Mutating a minibinder against SoFic

An arginine stands out on the target, the adenosine monophosphate-protein transferase SoFic, as a positive charge beside a row of isoleucines along one helix. The binder was a three-helix protein of 66 residues. Every structure and effect described here was predicted by computation, and none comes from a binding measurement.

Target: MLNGIEQISKETIVLIAKIRELIFEYKNLLRDNYKFYSQDLLNNLFKHPYTKIEFIERDLGISRITAAKYLNELAKGGLLKKQKLGTGNYYINERLMNLLTMKE

Starting binder: SEEEIDEIIEEKAEELAKAGSVKEARKIAKKLVKELEKAADTDDEKLFVNTVDMFFDKRYFKEENQ

Here is the predicted structure of the unmutated complex.
């Protein structure tokens, strides 16, 4: 049984590898399936385990209507999960969230 | 470059394996992120490093607020 410090070291390396794989997979999925793919979109989806219309507006420099369209298409395609929290809609990157919280 | 990033990760993994405390391990992880930031050239590499930074901040660095 590895001690607690050895466990932290292993978790760190495994986590880094999983993050690398996830970004690569999302980039390919976005690029292959969505004409609106951009580096700014990919970057936004990985800044936090969730995003919002306002974040996409700001980061991509596009209209609110266009930002909502992009996010709803990604949710329909399964890359994000749209969830209403309080007064706003959040678009959850579930696979990234799971890595952050459940140590996949 | 990817080679530089791989070398940094391997080096810091060895340092983490030798760490004598959780506090020391957190310092090594913070230095890992800083070294990765210097090595990242492409937009994809920069995104990777920023994501690692976010994960380490959430998982490992919250306790440094004390």

That arginine, target R20, lay beside target I16, I19 and I23. Each design was built on the best binder so far, called the parent, and compared with it. Mutations always refer to the binder.

The first design combined D6S, M54A and F55Y. D6 had formed a salt bridge with target R20, M54 had touched target H48, and F55 had nestled among target L15, I19, L96, L99 and L100. The modelled interaction got weaker. S6 hydrogen-bonded to the arginine, A54 lost contact, and Y55 kept only target L15 and L100. A hydroxyl may suit this greasy patch poorly, though any of the mutations could have contributed.

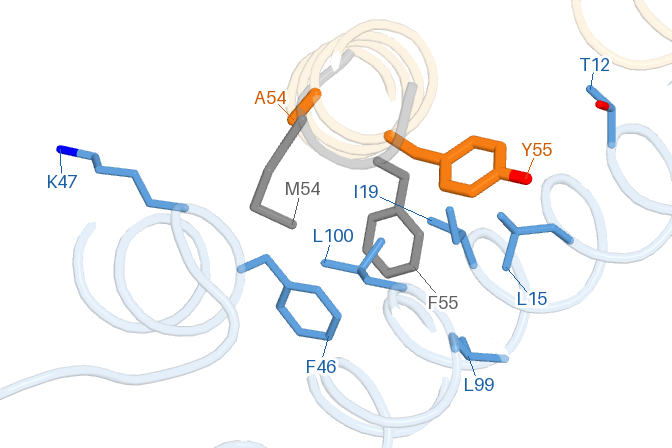
F55Y and M54A near target L15, I19, K47 and L100, with old side chains gray, new ones orange and target residues blue. Throughout, dashed lines are the polar contacts of just the one model drawn; the text goes by what most predictions agree on, which may be fewer bonds.

D43Y and T51R replaced an aspartate that lay against target Q39 and a threonine that met target I19 and I23. The pair was predicted to destabilize the complex greatly. Y43 added a hydrogen bond to target N43, and R51 one to the backbone of target F46, but binder F55 lost target L96 and L99. Placing a long, charged side chain among isoleucines may have cost more than these bonds returned.

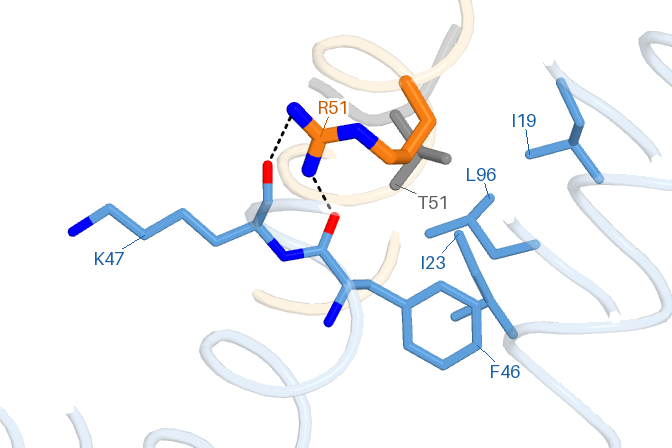
T51R with target I19, I23, F46, K47 and L96.

Next came L32I, L47F and Y60E. L32 had grazed target I16, L47 had rested against target I23, L42 and N43, and Y60 had brushed target I8 and T12. The modelled interface deteriorated sharply. I32 sat closer against the isoleucine, F47 traded target L42 for F46, and E60 lost contact. Their separate effects could not be told apart.

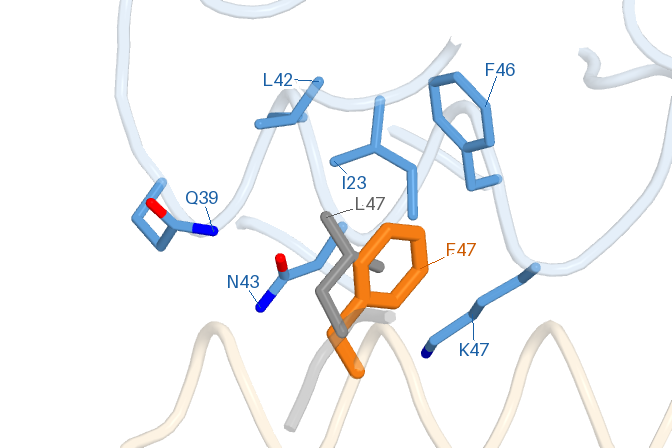
L47F with target I23, L42, N43 and F46.

F55L alone changed the phenylalanine lying among target I19 and four leucines. This design was predicted to bind better and became the parent. L55 kept all those neighbors except target L96, and binder L16 and V22 gained contacts with target I13 and I5, respectively. A smaller, still nonpolar side chain probably let the helices settle together more comfortably.

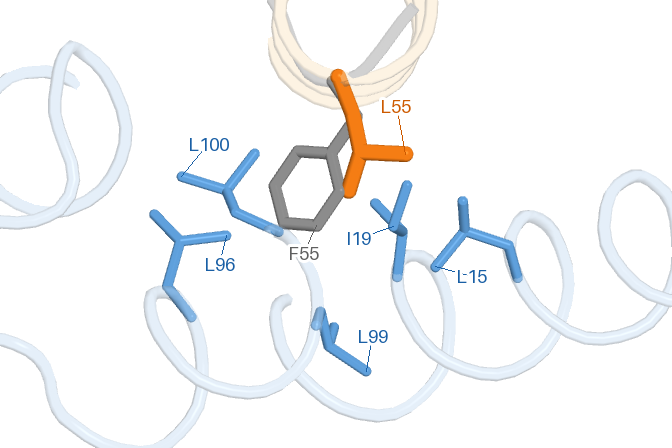
F55L among target L15, I19, L96, L99 and L100.

D6N, A17L and A25L altered the aspartate paired with target R20, an alanine with no persistent contact in this parent, and an alanine just within reach of target I8 and S9. Together they were predicted to stabilize the complex, and all were carried forward. N6 held the arginine by a hydrogen bond, L17 reached target K10 and I13, and L25 met target I5 and I8. The leucines plausibly buried more nonpolar surface, but no mutation was tested alone.

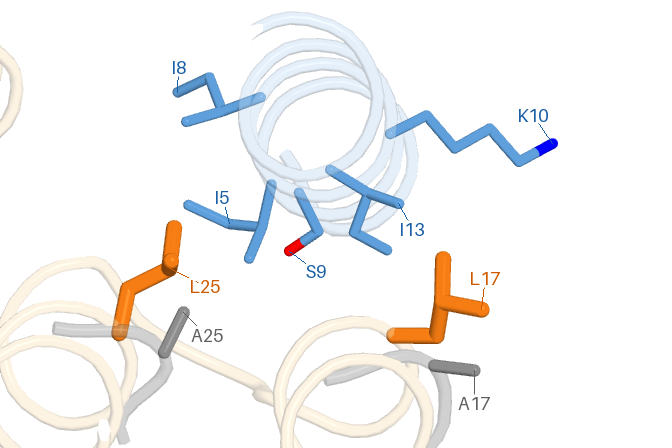
A25L and A17L beside target I5, I8, S9, K10 and I13.

E2V was paired with F56A. In the new parent, E2 formed a salt bridge with target R20, and F56 covered target T12 and I16. The modelled interaction became much weaker. Neither replacement kept a lasting contact, so the loss could reflect the missing charge pair, a gap left by the ring, or both.

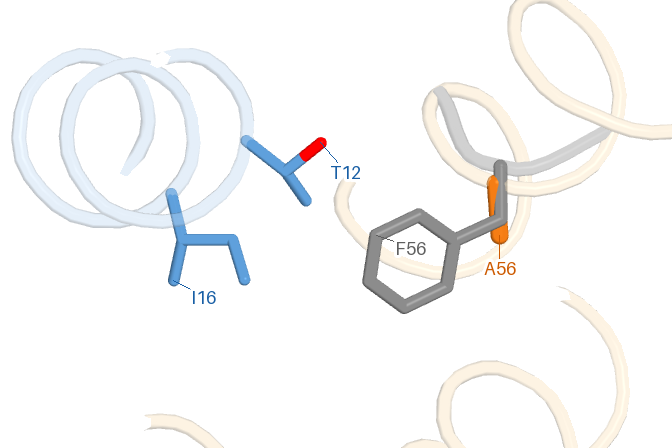
F56A opposite target T12 and I16.

E2L, A13Y and F48I changed that same glutamate, an alanine touching target I13, and a phenylalanine spanning target I16, I19 and R20. The combination was predicted to be strongly deleterious. L2 touched the arginine without pairing with its charge, Y13 extended to target K10, and I48 left target I16 and I19 for I23 and F24. Uncovering the two isoleucines may have been part of the cost.

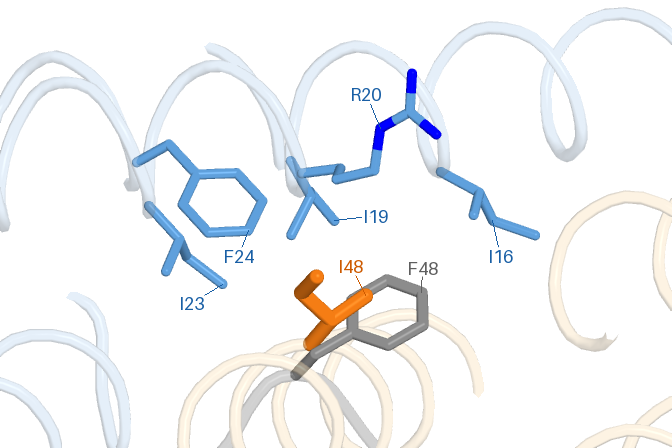
F48I with target I16, I19, R20, I23 and F24.

K30R and D53A involved two residues that had made no regular contact with the target. The modelled interface improved, and this design became the parent. The new side chains also stayed clear of the target, while binder I9, L16 and T51 gained contacts with target I16, T12 and I23, respectively, and some others lapsed. The contacts do not explain the gain, which may have arisen within the binder's own fold.

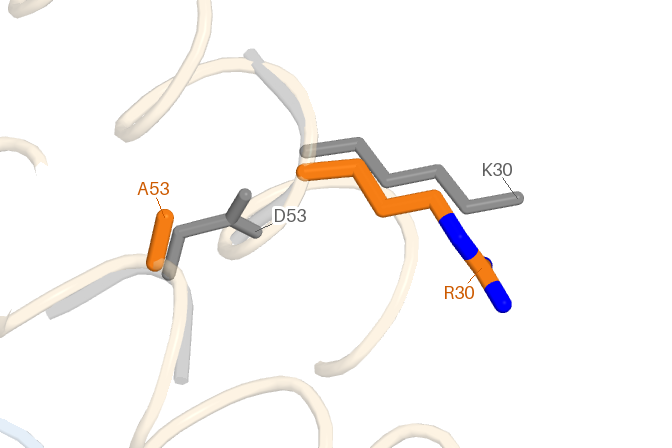
K30R and D53A, with no target residue near enough to draw.

K18A shortened a lysine that had not engaged the target. It was predicted to be neutral and was not kept. A18 made no contact either, suggesting that this side chain mattered little.

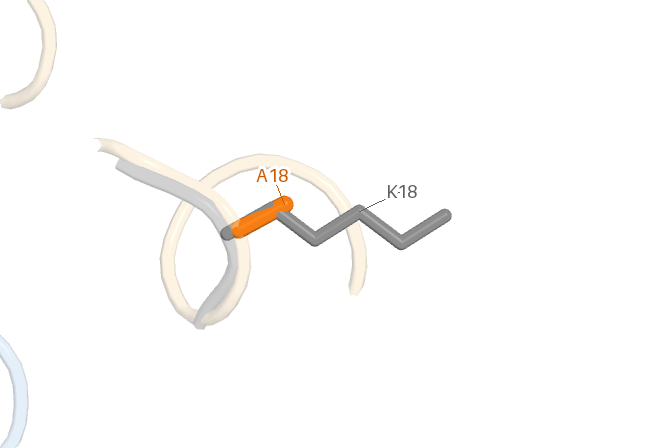
K18A, with no target residue near enough to draw.

In I9A with F48Q, both original residues had touched target I16, and F48 had also met target I19 and R20. The design was predicted to bind much worse. A9 lost contact, and Q48 hydrogen-bonded to target R20 and touched I23 but left I16 and I19. As in the design containing F48I, a polar or shorter substitute probably covered the isoleucines poorly, although neither change at position 48 was isolated.

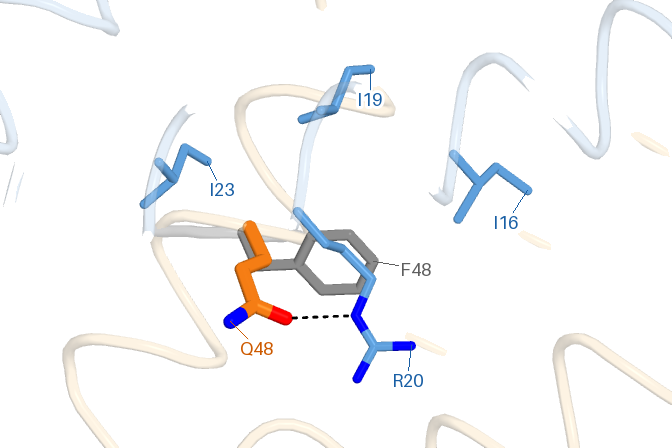
F48Q with target I16, I19, R20 and I23.

L16N replaced a leucine that leaned on target T12 and made a backbone hydrogen bond with target S9. The mutation was predicted to destabilize the complex. N16 touched the serine and hydrogen-bonded to the threonine, but the backbone bond disappeared, and binder L17 and Y60 lost interactions too. The leucine's nonpolar bulk seems to have helped seat this region.

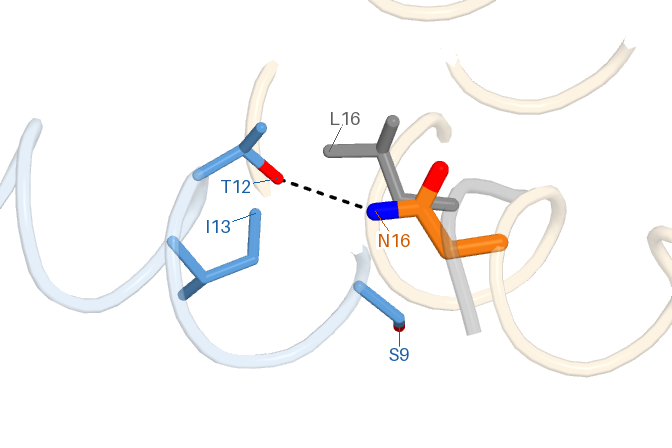
L16N beside target S9, T12 and I13.

L16S changed that leucine again, together with S21R and Y60I. S21 had skimmed target I5, and Y60 had lain against target T12 and hydrogen-bonded to it. The modelled interface deteriorated severely. No reliable binding arrangement emerged, so new contacts could not be read, though the result fits a preference for leucine over a small polar residue at position 16.

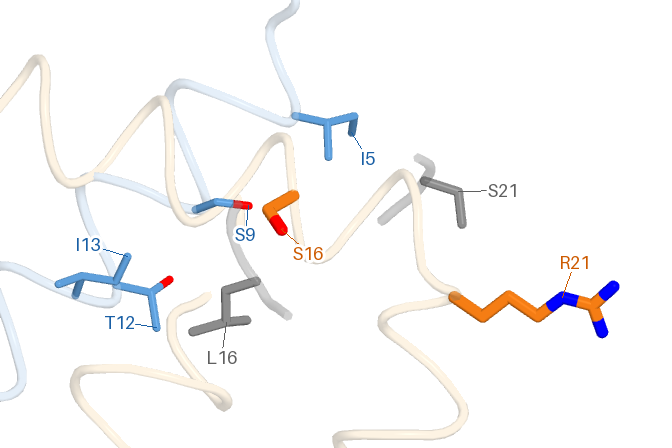
L16S and S21R, laid onto the parent's pose, near target I5, S9, T12 and I13.

A13G and K62N changed the alanine against target I13 and a loop lysine away from the target. The modelled interaction was essentially unchanged, and the parent stayed. G13 only grazed the isoleucine and N62 remained uninvolved, so the alanine's methyl group apparently contributed little.

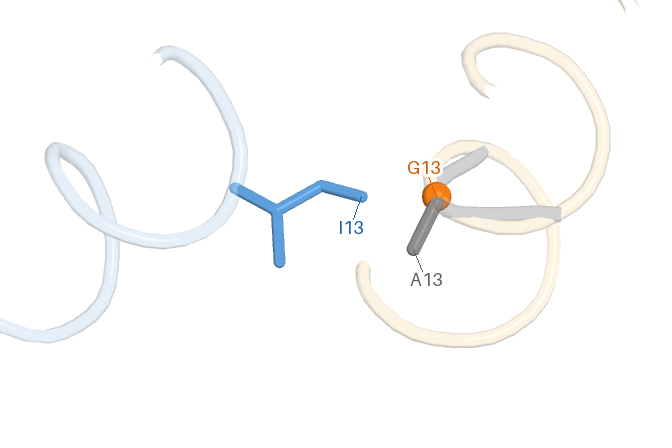
A13G next to target I13.

F56W enlarged the ring that, in this parent, contacted target T12, L15 and I16. It was predicted to be highly deleterious. W56 lost target L15, and binder L16 lost target T12. Given the earlier design containing F56A, this space appears to fit phenylalanine closely, with tryptophan probably too bulky.

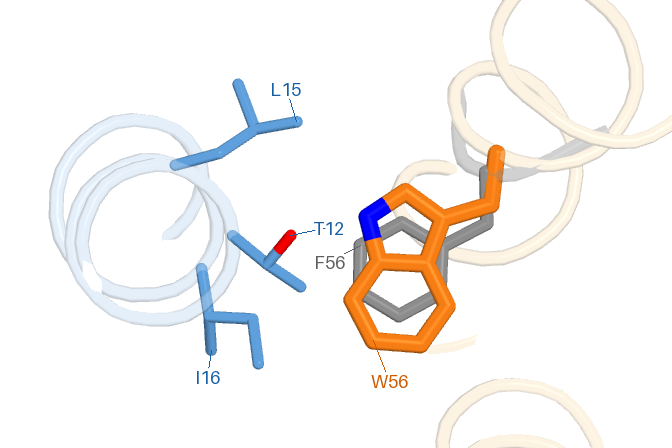
F56W with target T12, L15 and I16.

L55H replaced the leucine now touching target I19, L96 and L100. The design was predicted to bind worse. H55 contacted only target L15 and L100, just as tyrosine had, which suggests that polar rings sit poorly in this hydrophobic hollow.

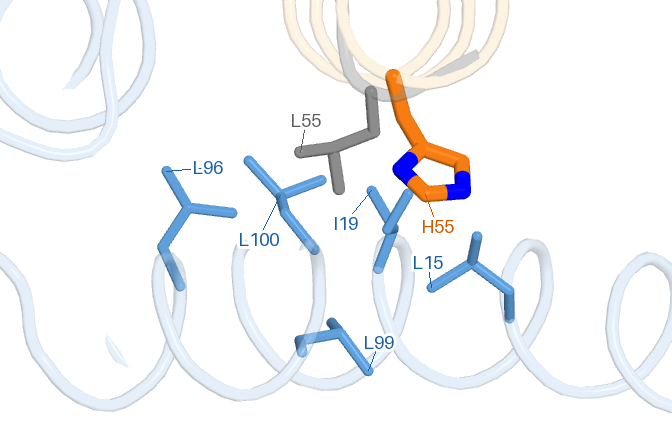
L55H among target L15, I19, L96, L99 and L100.

L17F, A19L and Y60M were introduced together. L17 had lain across target K10 and I13, A19 had been at the fringe of target I5 and S9, and Y60 had bonded to target T12. The modelled interaction got far weaker, and the binder could not be placed with confidence. Crowding or the missing tyrosine hydroxyl might have been responsible.

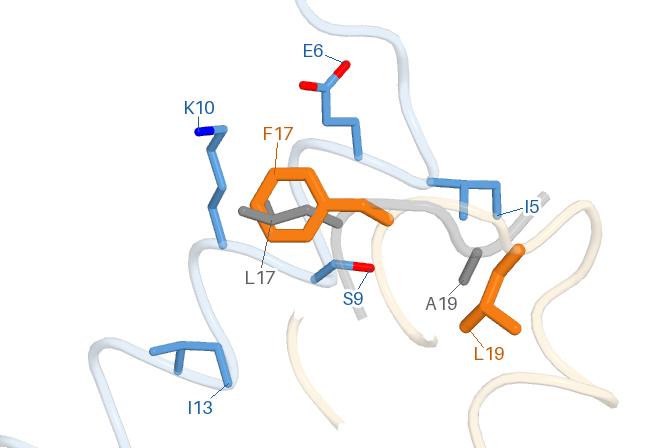
L17F and A19L near target I5, E6, S9, K10 and I13.

L17F was also combined with L25M and L32Q. Besides the leucine at target K10 and I13, this replaced one against target I8 and S9 and one lightly touching target I16. The set was predicted to destabilize the complex severely, again leaving the binder's position uncertain. The shared L17F is a suspect, but L32Q could also have disturbed the binder's core.

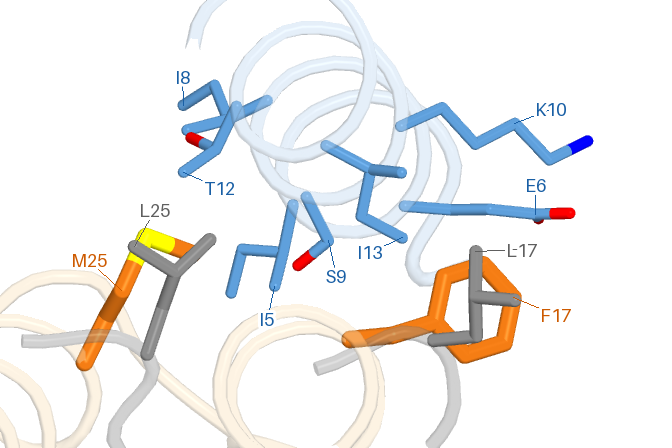
L17F and L25M near target I8, S9, K10 and I13.

I5L, L47P and L55K changed an isoleucine just reaching target R20, the leucine against target I23, L42 and N43, and the leucine in the hydrophobic hollow. The design was predicted to bind far worse. L5 lost contact and P47 kept the old neighbors, adding target F46. K55 hydrogen-bonded to the backbone of target L99, L100 and M102 but left I19 and L96, and binder D44 lost its salt bridge with target K27. Proline probably strained the helix, and lysine likely suited the hollow poorly.

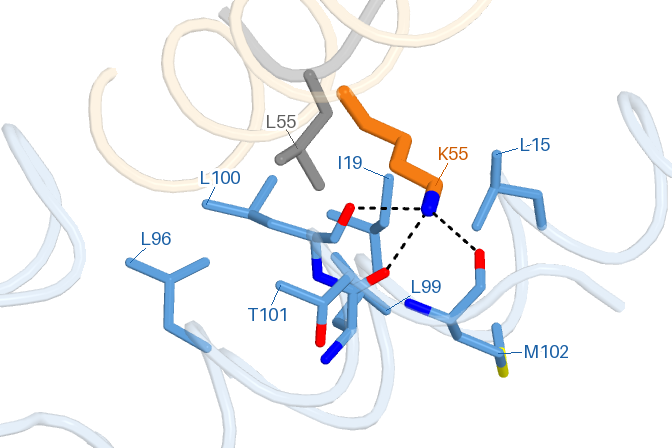
L55K with target L15, I19, L96 and L99 through M102.

The best design overall was the parent established by K30R and D53A, which also carried F55L, D6N, A17L and A25L. It was predicted to bind far better than the starting binder, with a confidently modelled interface.

Final binder: SEEEINEIIEEKAEELLKAGSVKELRKIARKLVKELEKAADTDDEKLFVNTVAMLFDKRYFKEENQ

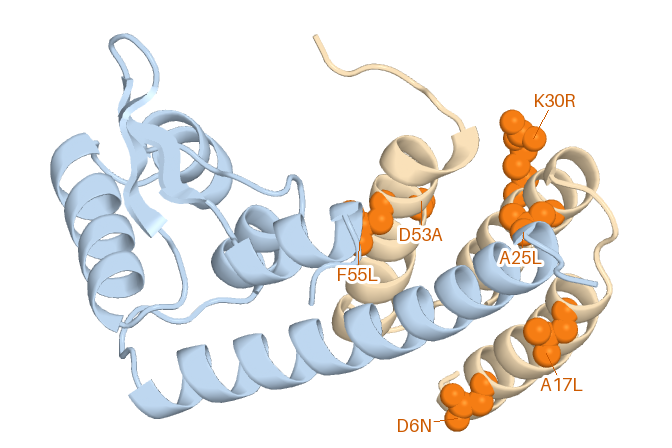
The final complex, with the target pale blue, the binder pale orange and side chains that differ from the start as orange spheres.

For this target, the predictions favor well-fitted nonpolar side chains along the isoleucine-rich helix. The clearest preferences, from single mutations, are binder L55 near target I19, L96 and L100, binder F56 over target T12, L15 and I16, and binder L16 at target S9 and T12. Combined mutations give less certain support to F48, L47 and T51 in the binder's third helix, and to binder L17 and L25 toward target I8, K10 and I13.

Polar partners fit best around the rim, where binder N6 met target R20, binder D44 met target K27, binder R59 met target E11, and binder Y60 met target T12. The predictions argue against polar or charged residues at binder positions 16, 48 and 55, against tryptophan at 56, and, more tentatively, against arginine at 51, phenylalanine at 17 and proline at 47. Designs that traded hydrophobic fit for new hydrogen bonds were repeatedly predicted to bind worse.